The target is a GyrI-like small molecule binding domain protein from Pseudomonadota. Its binding site combines a largely hydrophobic helical surface with neighboring strands and loops, and the design set against it is a 75-residue minibinder. Every structure and binding outcome described here comes from prediction, and nothing has been measured.

Target sequence: MELHTTAPVTVLRRSHRLSLDAVGTQAAQAYADLHAEAQARGLTVNGPPIFATRGLPQEAHTPFDLDFCLPVSGTDLSMLPALRCARRVYEGPLCDLFRHGYQPLLHAMAEAGLRASGDSREVYHVWHGPDAPNNRIEIQIGIVE

Starting binder: MSIPRRGWALAFLFIYLAAQELGFSKHEIEMITEIANDIDDGMSLEDAIRRHSPRLTEEEARRIRDLIKRYLGLD

Backbone model:
């Protein structure tokens, strides 16, 4: 676990209210659209995809807010704000993301007495599909100070 | 109906955060994490709870079951 304050990032974004069952399908469409928009506007993509969640749904079928963000160079664009967080990099297939990504991070946060803010992010540094053993995903859980 | 595999890590994060917000004890949250791992490995919710039942009161098991069902979309 590492404590960190992320820098603000200039992004193109697609904001959705989604239930958990829609995330994968909506992500693929959102990033296709985001890349097409960047190309059409002549913007340079300068960082990895970022999923940004805000708030906590009450159940699986209740929508929550999720932003699909694509970092780009440019001015007068949306900003993904700074986040004070506890973070961990996970490498592996998606099926182990909780056990070997989230769980060690949440455990370390509990041991340090840190309280989650309700905001979180996943940064997809390397992505080769859900079963790839070499994905690299950074988990960022916002903290209350 | 349960959510697809793509959403499970986020669902488990939400279960953990909800348990903290609702005032579940440290013991209950530890048990939730172990039960979540069993489910992630393919065990049914009921079998996972049964596996851990010696370490749970009936009320704890009920609260944990209800919370996990709510976030995984189980009936």
């Amino acid at each position: 676990m590492e404590l960190h304050t992320t820098a603000p990032v200039t992004v193109l974004r697609r904001s959705h209210r989604l239930s958990l069952d829609a995330v994968g399908t909506q992500a693929a469409q959102a990033y296709a659209d985001l890349h097409a928009e960047a190309q059409a506007r002549g913007l340079t993509v300068n960082g990895p995809p970022i999923f940004a969640t805000r708030g906590l749904p009450q159940e699986a079928h209740t929508p929550f807010d999720l932003d699909f963000c694509l970092p780009v160079s440019g001015t007068d664009l949306s900003m993904l704000p700074a986040l004070r967080c506890a973070r961990r990099v996970y490498e592996g297939p998606l099926c182990d993301l909780f056990r070997h990504g989230y769980q060690p991070l949440l455990h370390a946060m509990a041991e340090a007495g840190l309280r989650a803010s309700g905001d979180s992010r996943e940064v997809y540094h390397v992505w080769h599909g859900p079963d790839a053993p070499n994905n690299r995903i950074e988990i960022q859980i916002g903290i209350v100070e | 109906m349960s959510i697809p595999r793509r959403g499970w890590a986020l669902a488990f994060l939400f279960i953990y955060l909800a348990a903290q917000e609702l005032g579940f004890s440290k013991h209950e949250i530890e048990m939730i994490t172990e039960i979540a791992n069993d489910i992630d490995d393919g065990m049914s919710l009921e079998d996972a709870i049964r596996r851990h039942s010696p370490r749970l009161t009936e009320e704890e098991a009920r609260r944990i079951r209800d919370l996990i069902k709510r976030y995984l979309g189980l009936d």

At the start, the binder's first helix lies across the site. Its A9, F12, L13 and Y16 face the target's helical residues L97, F98, Y102 and L106, while its L10, F14 and L17 cover the target's T53, F64, L20, L56 and P57. The binder's opening loop places R6 against the target's F51 and Y124, its second helix meets the target's R99 and Q103, and its fourth touches the target loop from P57 to A60. Each mutant is made from, and compared with, the best design so far, called the template.

The first mutant, Q20M, leaves predicted binding about where it was. Binder position 20 is on the first helix, and neither glutamine nor methionine makes lasting contact with the target from there. The more hydrophobic side chain has no evident partner, and the starting design remains the template.

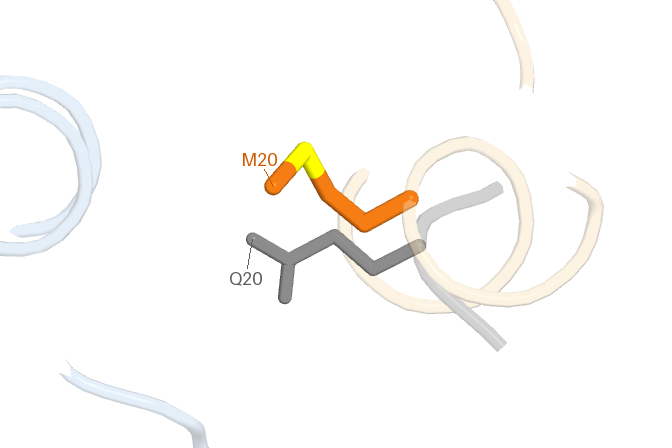
Q20M in the close-up color scheme of gray for the old side chain, orange for the new and blue for target residues, none of which is near enough to be drawn here. Here and below, any dashes link polar atoms that lie close in one sampled model; some don't hold up in repeat predictions, and the text doesn't count them.

L13F comes out level in the prediction. In the middle of the first helix, leucine rests against the target's Y102 and L106. Phenylalanine keeps those partners and extends to the target's S120 and I141, but the extra reach brings no clear advantage, so leucine stays.

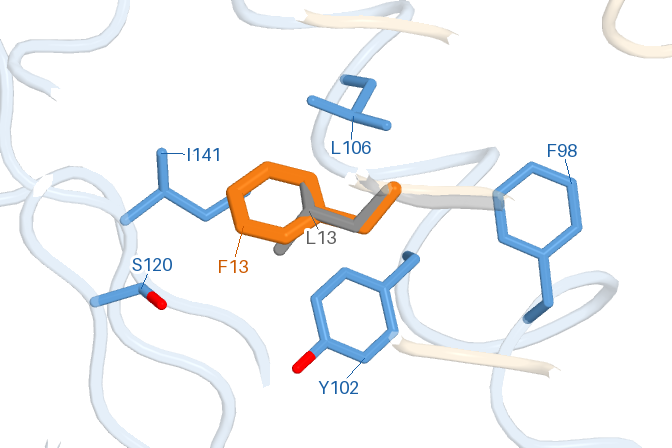
L13F with the target's F98, Y102, L106, S120 and I141.

D40N is strongly favored by the calculation. The aspartate, on the binder's second helix, only grazes the target's C95 and R99, whereas asparagine forms a hydrogen bond to the C95 backbone. The two side chains are nearly the same size, but the amide can donate a hydrogen bond and a charged carboxylate cannot, which probably explains the gain. Nearby, the binder's T33 shifts from the target's Q103 to F98, and the binder's R5 stops resting on C95. This mutant becomes the template.

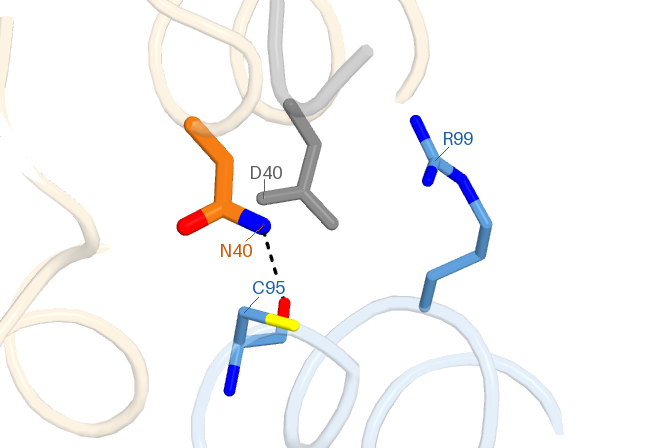
D40N beside the target's C95 and R99.

D41A, one position along, is predicted to bind more weakly. This aspartate forms a salt bridge with the target's R99, and alanine has neither the charge nor the reach to replace it. The template keeps D41. Neighboring aspartates can evidently have quite different value, and the one worth keeping here has a steady positive partner.

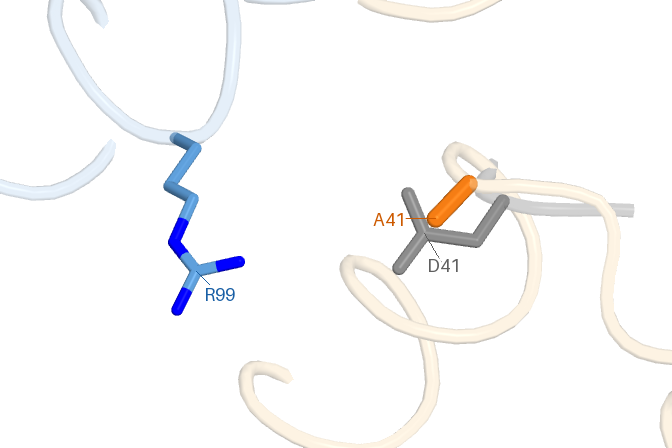
D41A and the target's R99.

L13F, tried again with N40 in place, is neither favored nor disfavored. As before, the ring adds the target's S120 and I141 to the leucine's contacts with Y102 and L106. More hydrophobic contact at this position does not seem to be enough, and the template is unchanged.

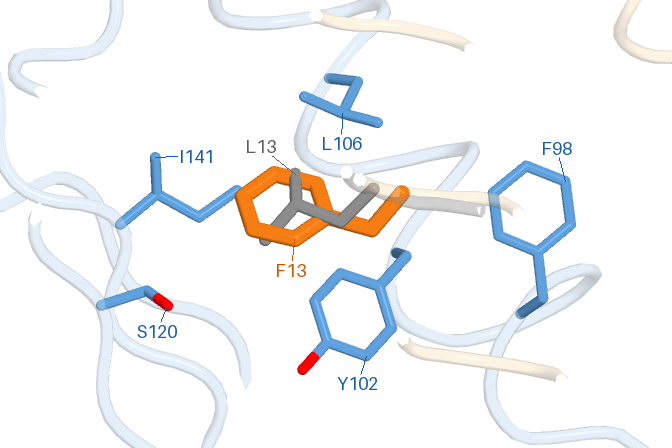
L13F among the target's F98, Y102, L106, S120 and I141.

L13K comes out ahead in the prediction. Lysine gives up the leucine's contact with the target's L106 but still lies against Y102, and it hydrogen bonds to T53 and S120 on the target's strands. It plausibly suits a spot with mixed chemistry, offering a hydrocarbon stem to the aromatic ring and an amino group to the hydroxyls beyond. The binder's L17 now covers L106, while its P4 and T33 pick up the target's D21 and Q103, respectively. K13 joins N40 in the template.

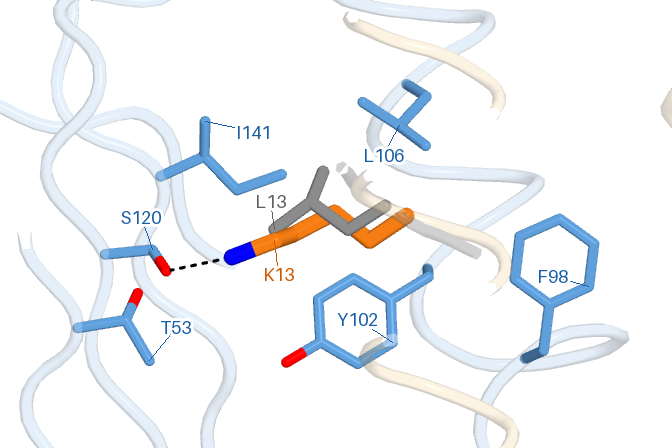
L13K with the target's T53, F98, Y102, L106, S120 and I141.

T33M is disfavored by the calculation. On the second helix, threonine and methionine both sit against the target's Q103, but in the mutant the binder's L17 loses its contact with the target's L106. The longer side chain may disturb how the neighboring helix settles, though the contacts alone do not establish that. Threonine is retained.

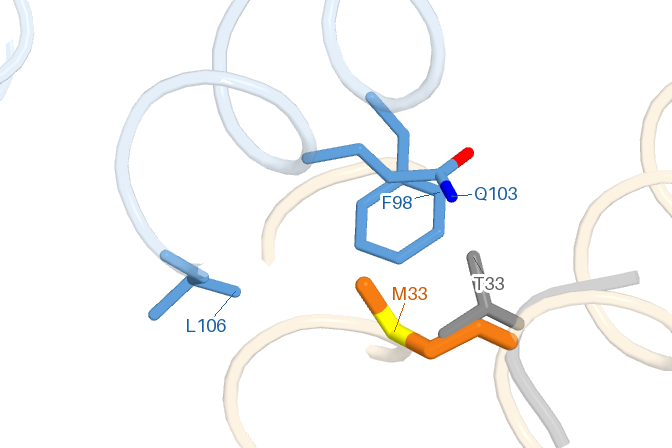
T33M near the target's F98, Q103 and L106.

K13W falls far behind in the prediction. Tryptophan touches the target's Y102, L106, A116, S120 and I141, and even keeps a hydrogen bond to S120, though the one to T53 is gone. The binder's L17 moves off the target's L106 and A116 toward G118, and the binder's A18 meets the target's L56. The bulky, rigid indole may be forcing the helix to sit differently, and it lacks lysine's charged tip. A longer list of contacts need not mean a better fit, and K13 stays.

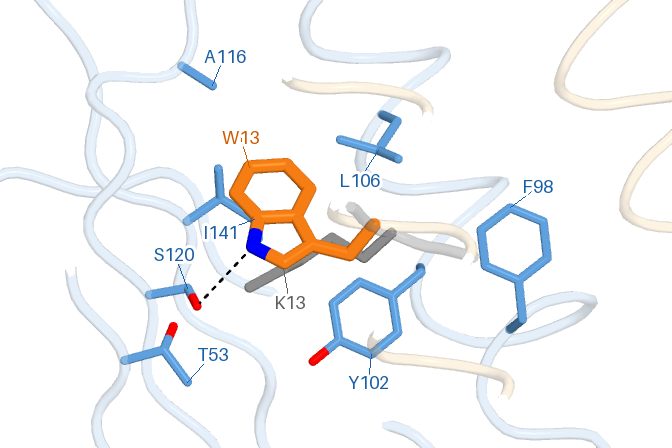
K13W surrounded by the target's T53, F98, Y102, L106, A116, S120 and I141.

G7F is predicted to bind more tightly. Glycine, in the loop just before the first helix, only brushes the target's L20. Phenylalanine reaches the target's V23 and L66, apparently covering a hydrophobic patch that glycine leaves open. The loop adjusts too: the binder's I3 gains the target's L20, its P4 moves from the target's D21 to V23, and its R6 leaves the target's G24. In the helix, the binder's L10 gains contact with the target's T53. F7 is carried forward alongside K13 and N40.

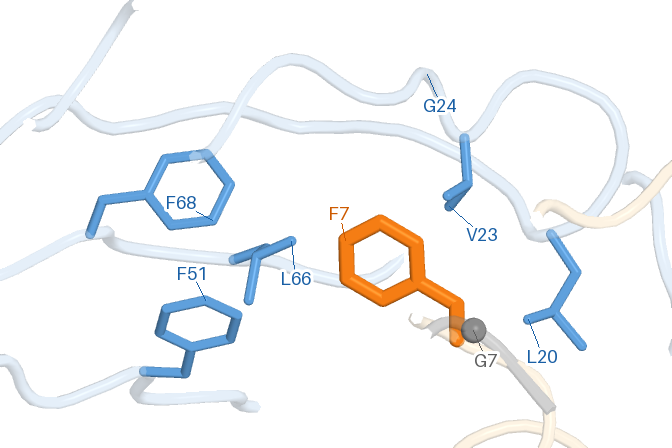
G7F with the target's L20, V23, G24, F51, L66 and F68.

F14H makes little difference to predicted binding, although the binder is modelled in a different pose. Phenylalanine, on the first helix, nestles among the target's L20, L56, P57 and F64. Histidine instead lies by the target's L94, L97 and Y102 and hydrogen bonds to E122. The tie therefore says little about whether histidine could fill the original pocket, and the template keeps F14.

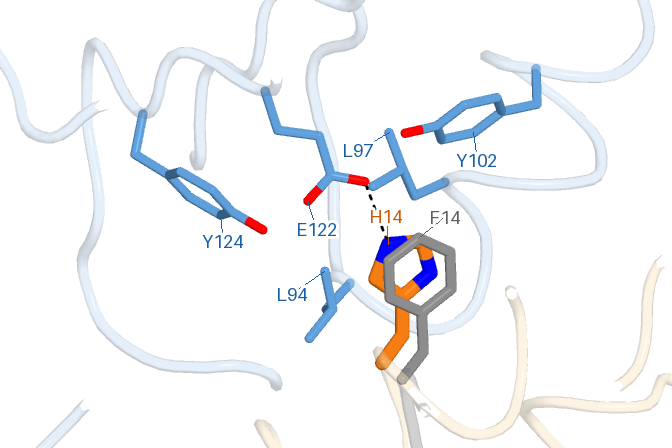
F14H, with the old binder laid onto the new pose, near the target's L94, L97, Y102, E122 and Y124.

F14Y also comes out about even in the prediction. Tyrosine holds on to the target's L20, L56 and P57 but loses F64, and its hydroxyl gains no hydrogen bond to the target. The pocket seems to tolerate this similar ring without rewarding it, so the substitution is not kept.

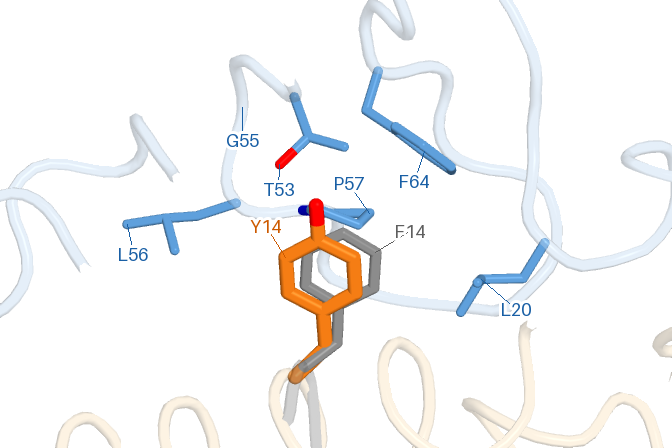
F14Y among the target's L20, T53, G55, L56, P57 and F64.

With R70K, the calculation shows no clear preference. Either residue, on the binder's fourth helix, leans on the target's E59 and forms a backbone-to-backbone hydrogen bond with A60. That bond uses no side-chain atoms, and both side chains are long and positive, which likely makes them interchangeable. R70 remains.

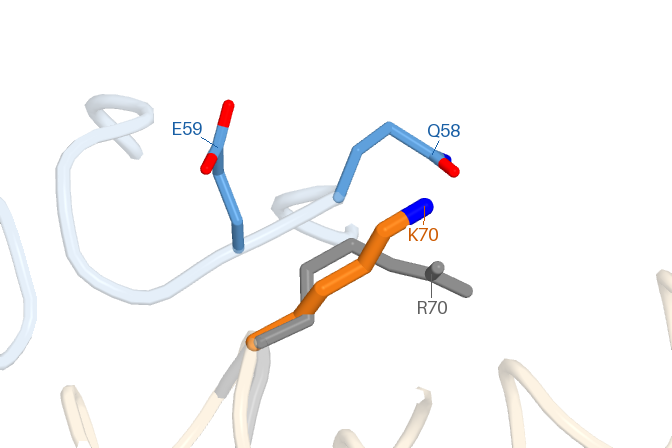
R70K beside the target's Q58 and E59.

A9I is heavily disfavored by the calculation. The alanine on the first helix tucks against the target's L97, F98 and Y102. With isoleucine the binder adopts another pose, in which position 9 ends up by the target's E59 and A60. A space that suits a methyl group probably cannot take a branched side chain, even a hydrophobic one. Alanine stays.

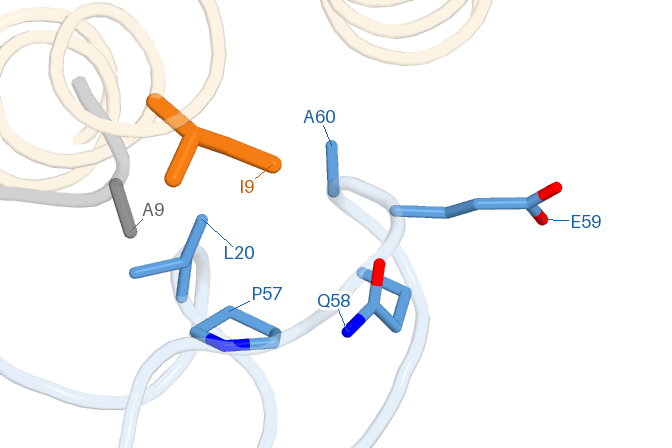
A9I, with the old binder laid onto the new pose, near the target's L20, P57, Q58, E59 and A60.

L10I is predicted to bind about as well as the template. Leucine, also on the first helix, rests on the target's T53 and F64, while its isomer only skims the target's T53, Y102 and E122. The contacts do not explain why the looser fit carries no clear cost. The template keeps L10.

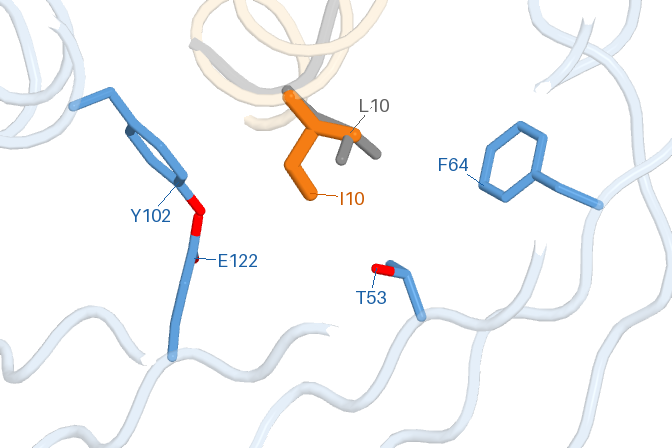
L10I with the target's T53, F64, Y102 and E122.

F7Y comes out neither ahead nor behind in the prediction. The tyrosine ring covers the target's V23 and L66 just as phenylalanine does, and it adds a hydrogen bond to the backbone of the target's T25. That bond may merely repay the cost of taking the hydroxyl out of water. The shared ring appears to be what matters, and F7 is retained.

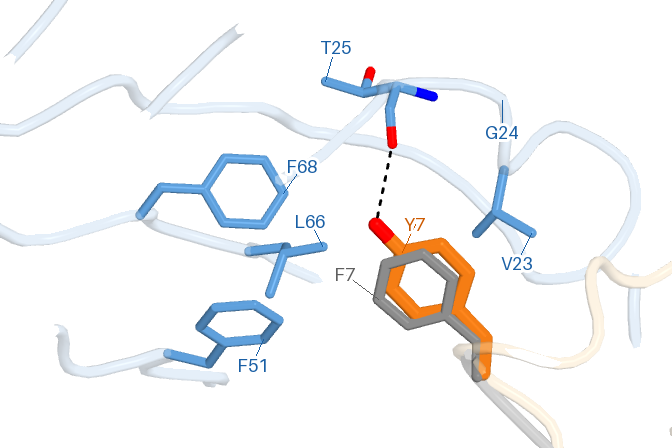
F7Y among the target's V23, G24, T25, F51, L66 and F68.

A9E is predicted to bind much more weakly. Glutamate still touches the target's L97 and F98 but loses Y102, and it brings a charge into hydrophobic surroundings. The binder's R6, F7 and L10 lose the target's F51, L66 and T53, respectively, which new contacts from L10 to the target's L20 and from K13 to T53 evidently do not offset. Together with the isoleucine result, this suggests that position 9 needs to be small, and A9 stays.

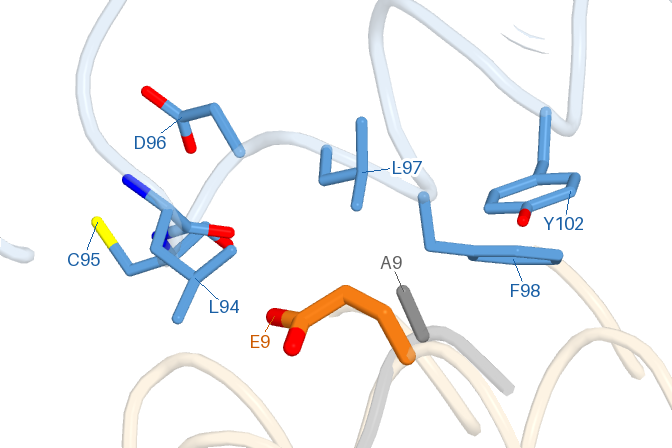
A9E beside the target's L94, C95, D96, L97, F98 and Y102.

K13R comes out well behind in the prediction, by a large margin. In this template, lysine lies on the target's Y102 and hydrogen bonds to S120. With arginine the pose changes, and the side chain meets the target's L20, V23 and F51, forming a salt bridge with E122 and a hydrogen bond with Y124. Positive charge alone is apparently not enough, and the broad guanidinium group may not fit where lysine's compact tip does. K13 is kept.

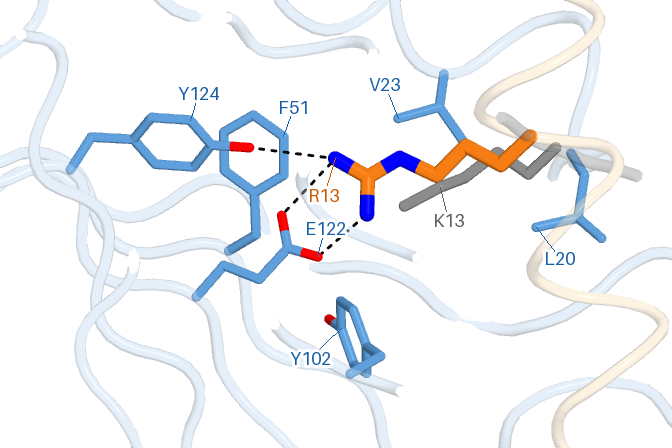
K13R, with the old binder laid onto the new pose, near the target's L20, V23, F51, Y102, E122 and Y124.

R6W is sharply disfavored by the calculation. From the opening loop, arginine lies against the target's F51, L94 and W127 and hydrogen bonds to Y124. The tryptophan mutant takes a different pose, with position 6 over by the target's L56, L106 and A116. Arginine's flexible stem and flat, hydrogen-bonding head likely help anchor the loop in a way the indole cannot. The template keeps R6.

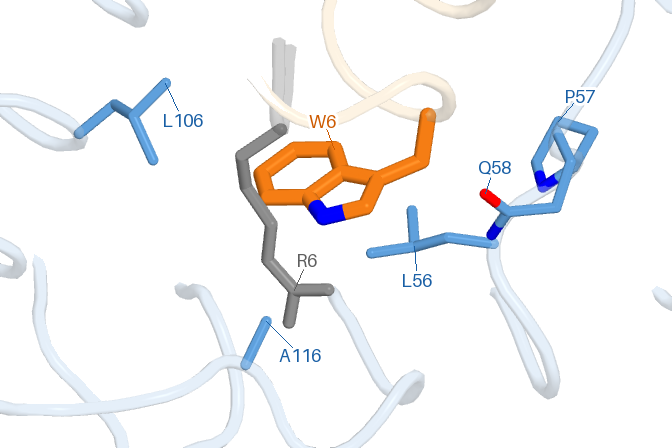
R6W, with the old binder laid onto the new pose, near the target's L56, P57, Q58, L106 and A116.

The best design overall is G7F/L13K/D40N. It comes out far ahead of the starting binder in the prediction, and its interface is modelled with confidence.

Final binder: MSIPRRFWALAFKFIYLAAQELGFSKHEIEMITEIANDINDGMSLEDAIRRHSPRLTEEEARRIRDLIKRYLGLD

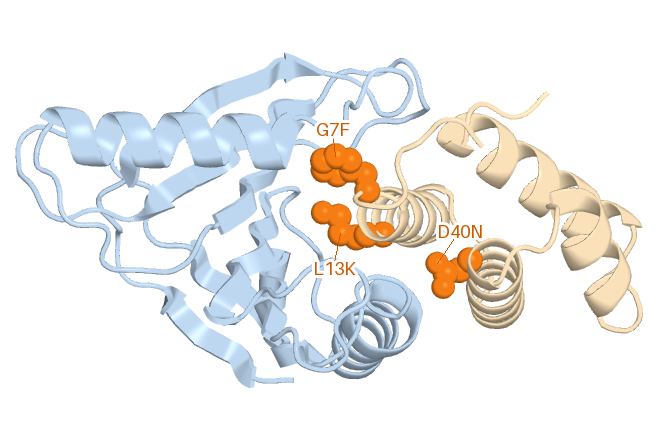
The final complex, with the target in pale blue, the binder in pale orange and the side chains that differ from the start as orange spheres.

Against this target, the predictions favor a first helix with hydrophobic residues at binder positions 10, 12, 14, 16 and 17, a small alanine at 9 facing the target's L97, F98 and Y102, and a lysine at 13 that passes Y102 to reach S120. In the opening loop, they favor arginine at 6 near the target's Y124 and an aromatic ring at 7, either phenylalanine or tyrosine, on the target's V23 and L66. On the second helix, they prefer asparagine at 40 for the target's C95 backbone, aspartate at 41 for its R99, and threonine over methionine at 33.

There is some latitude in the calculations at binder positions 10, 14, 20 and 70, where the substitutions tried change little. What they argue against is added bulk or charge at 9, tryptophan or arginine at 13, tryptophan at 6, and giving up the salt bridge at 41.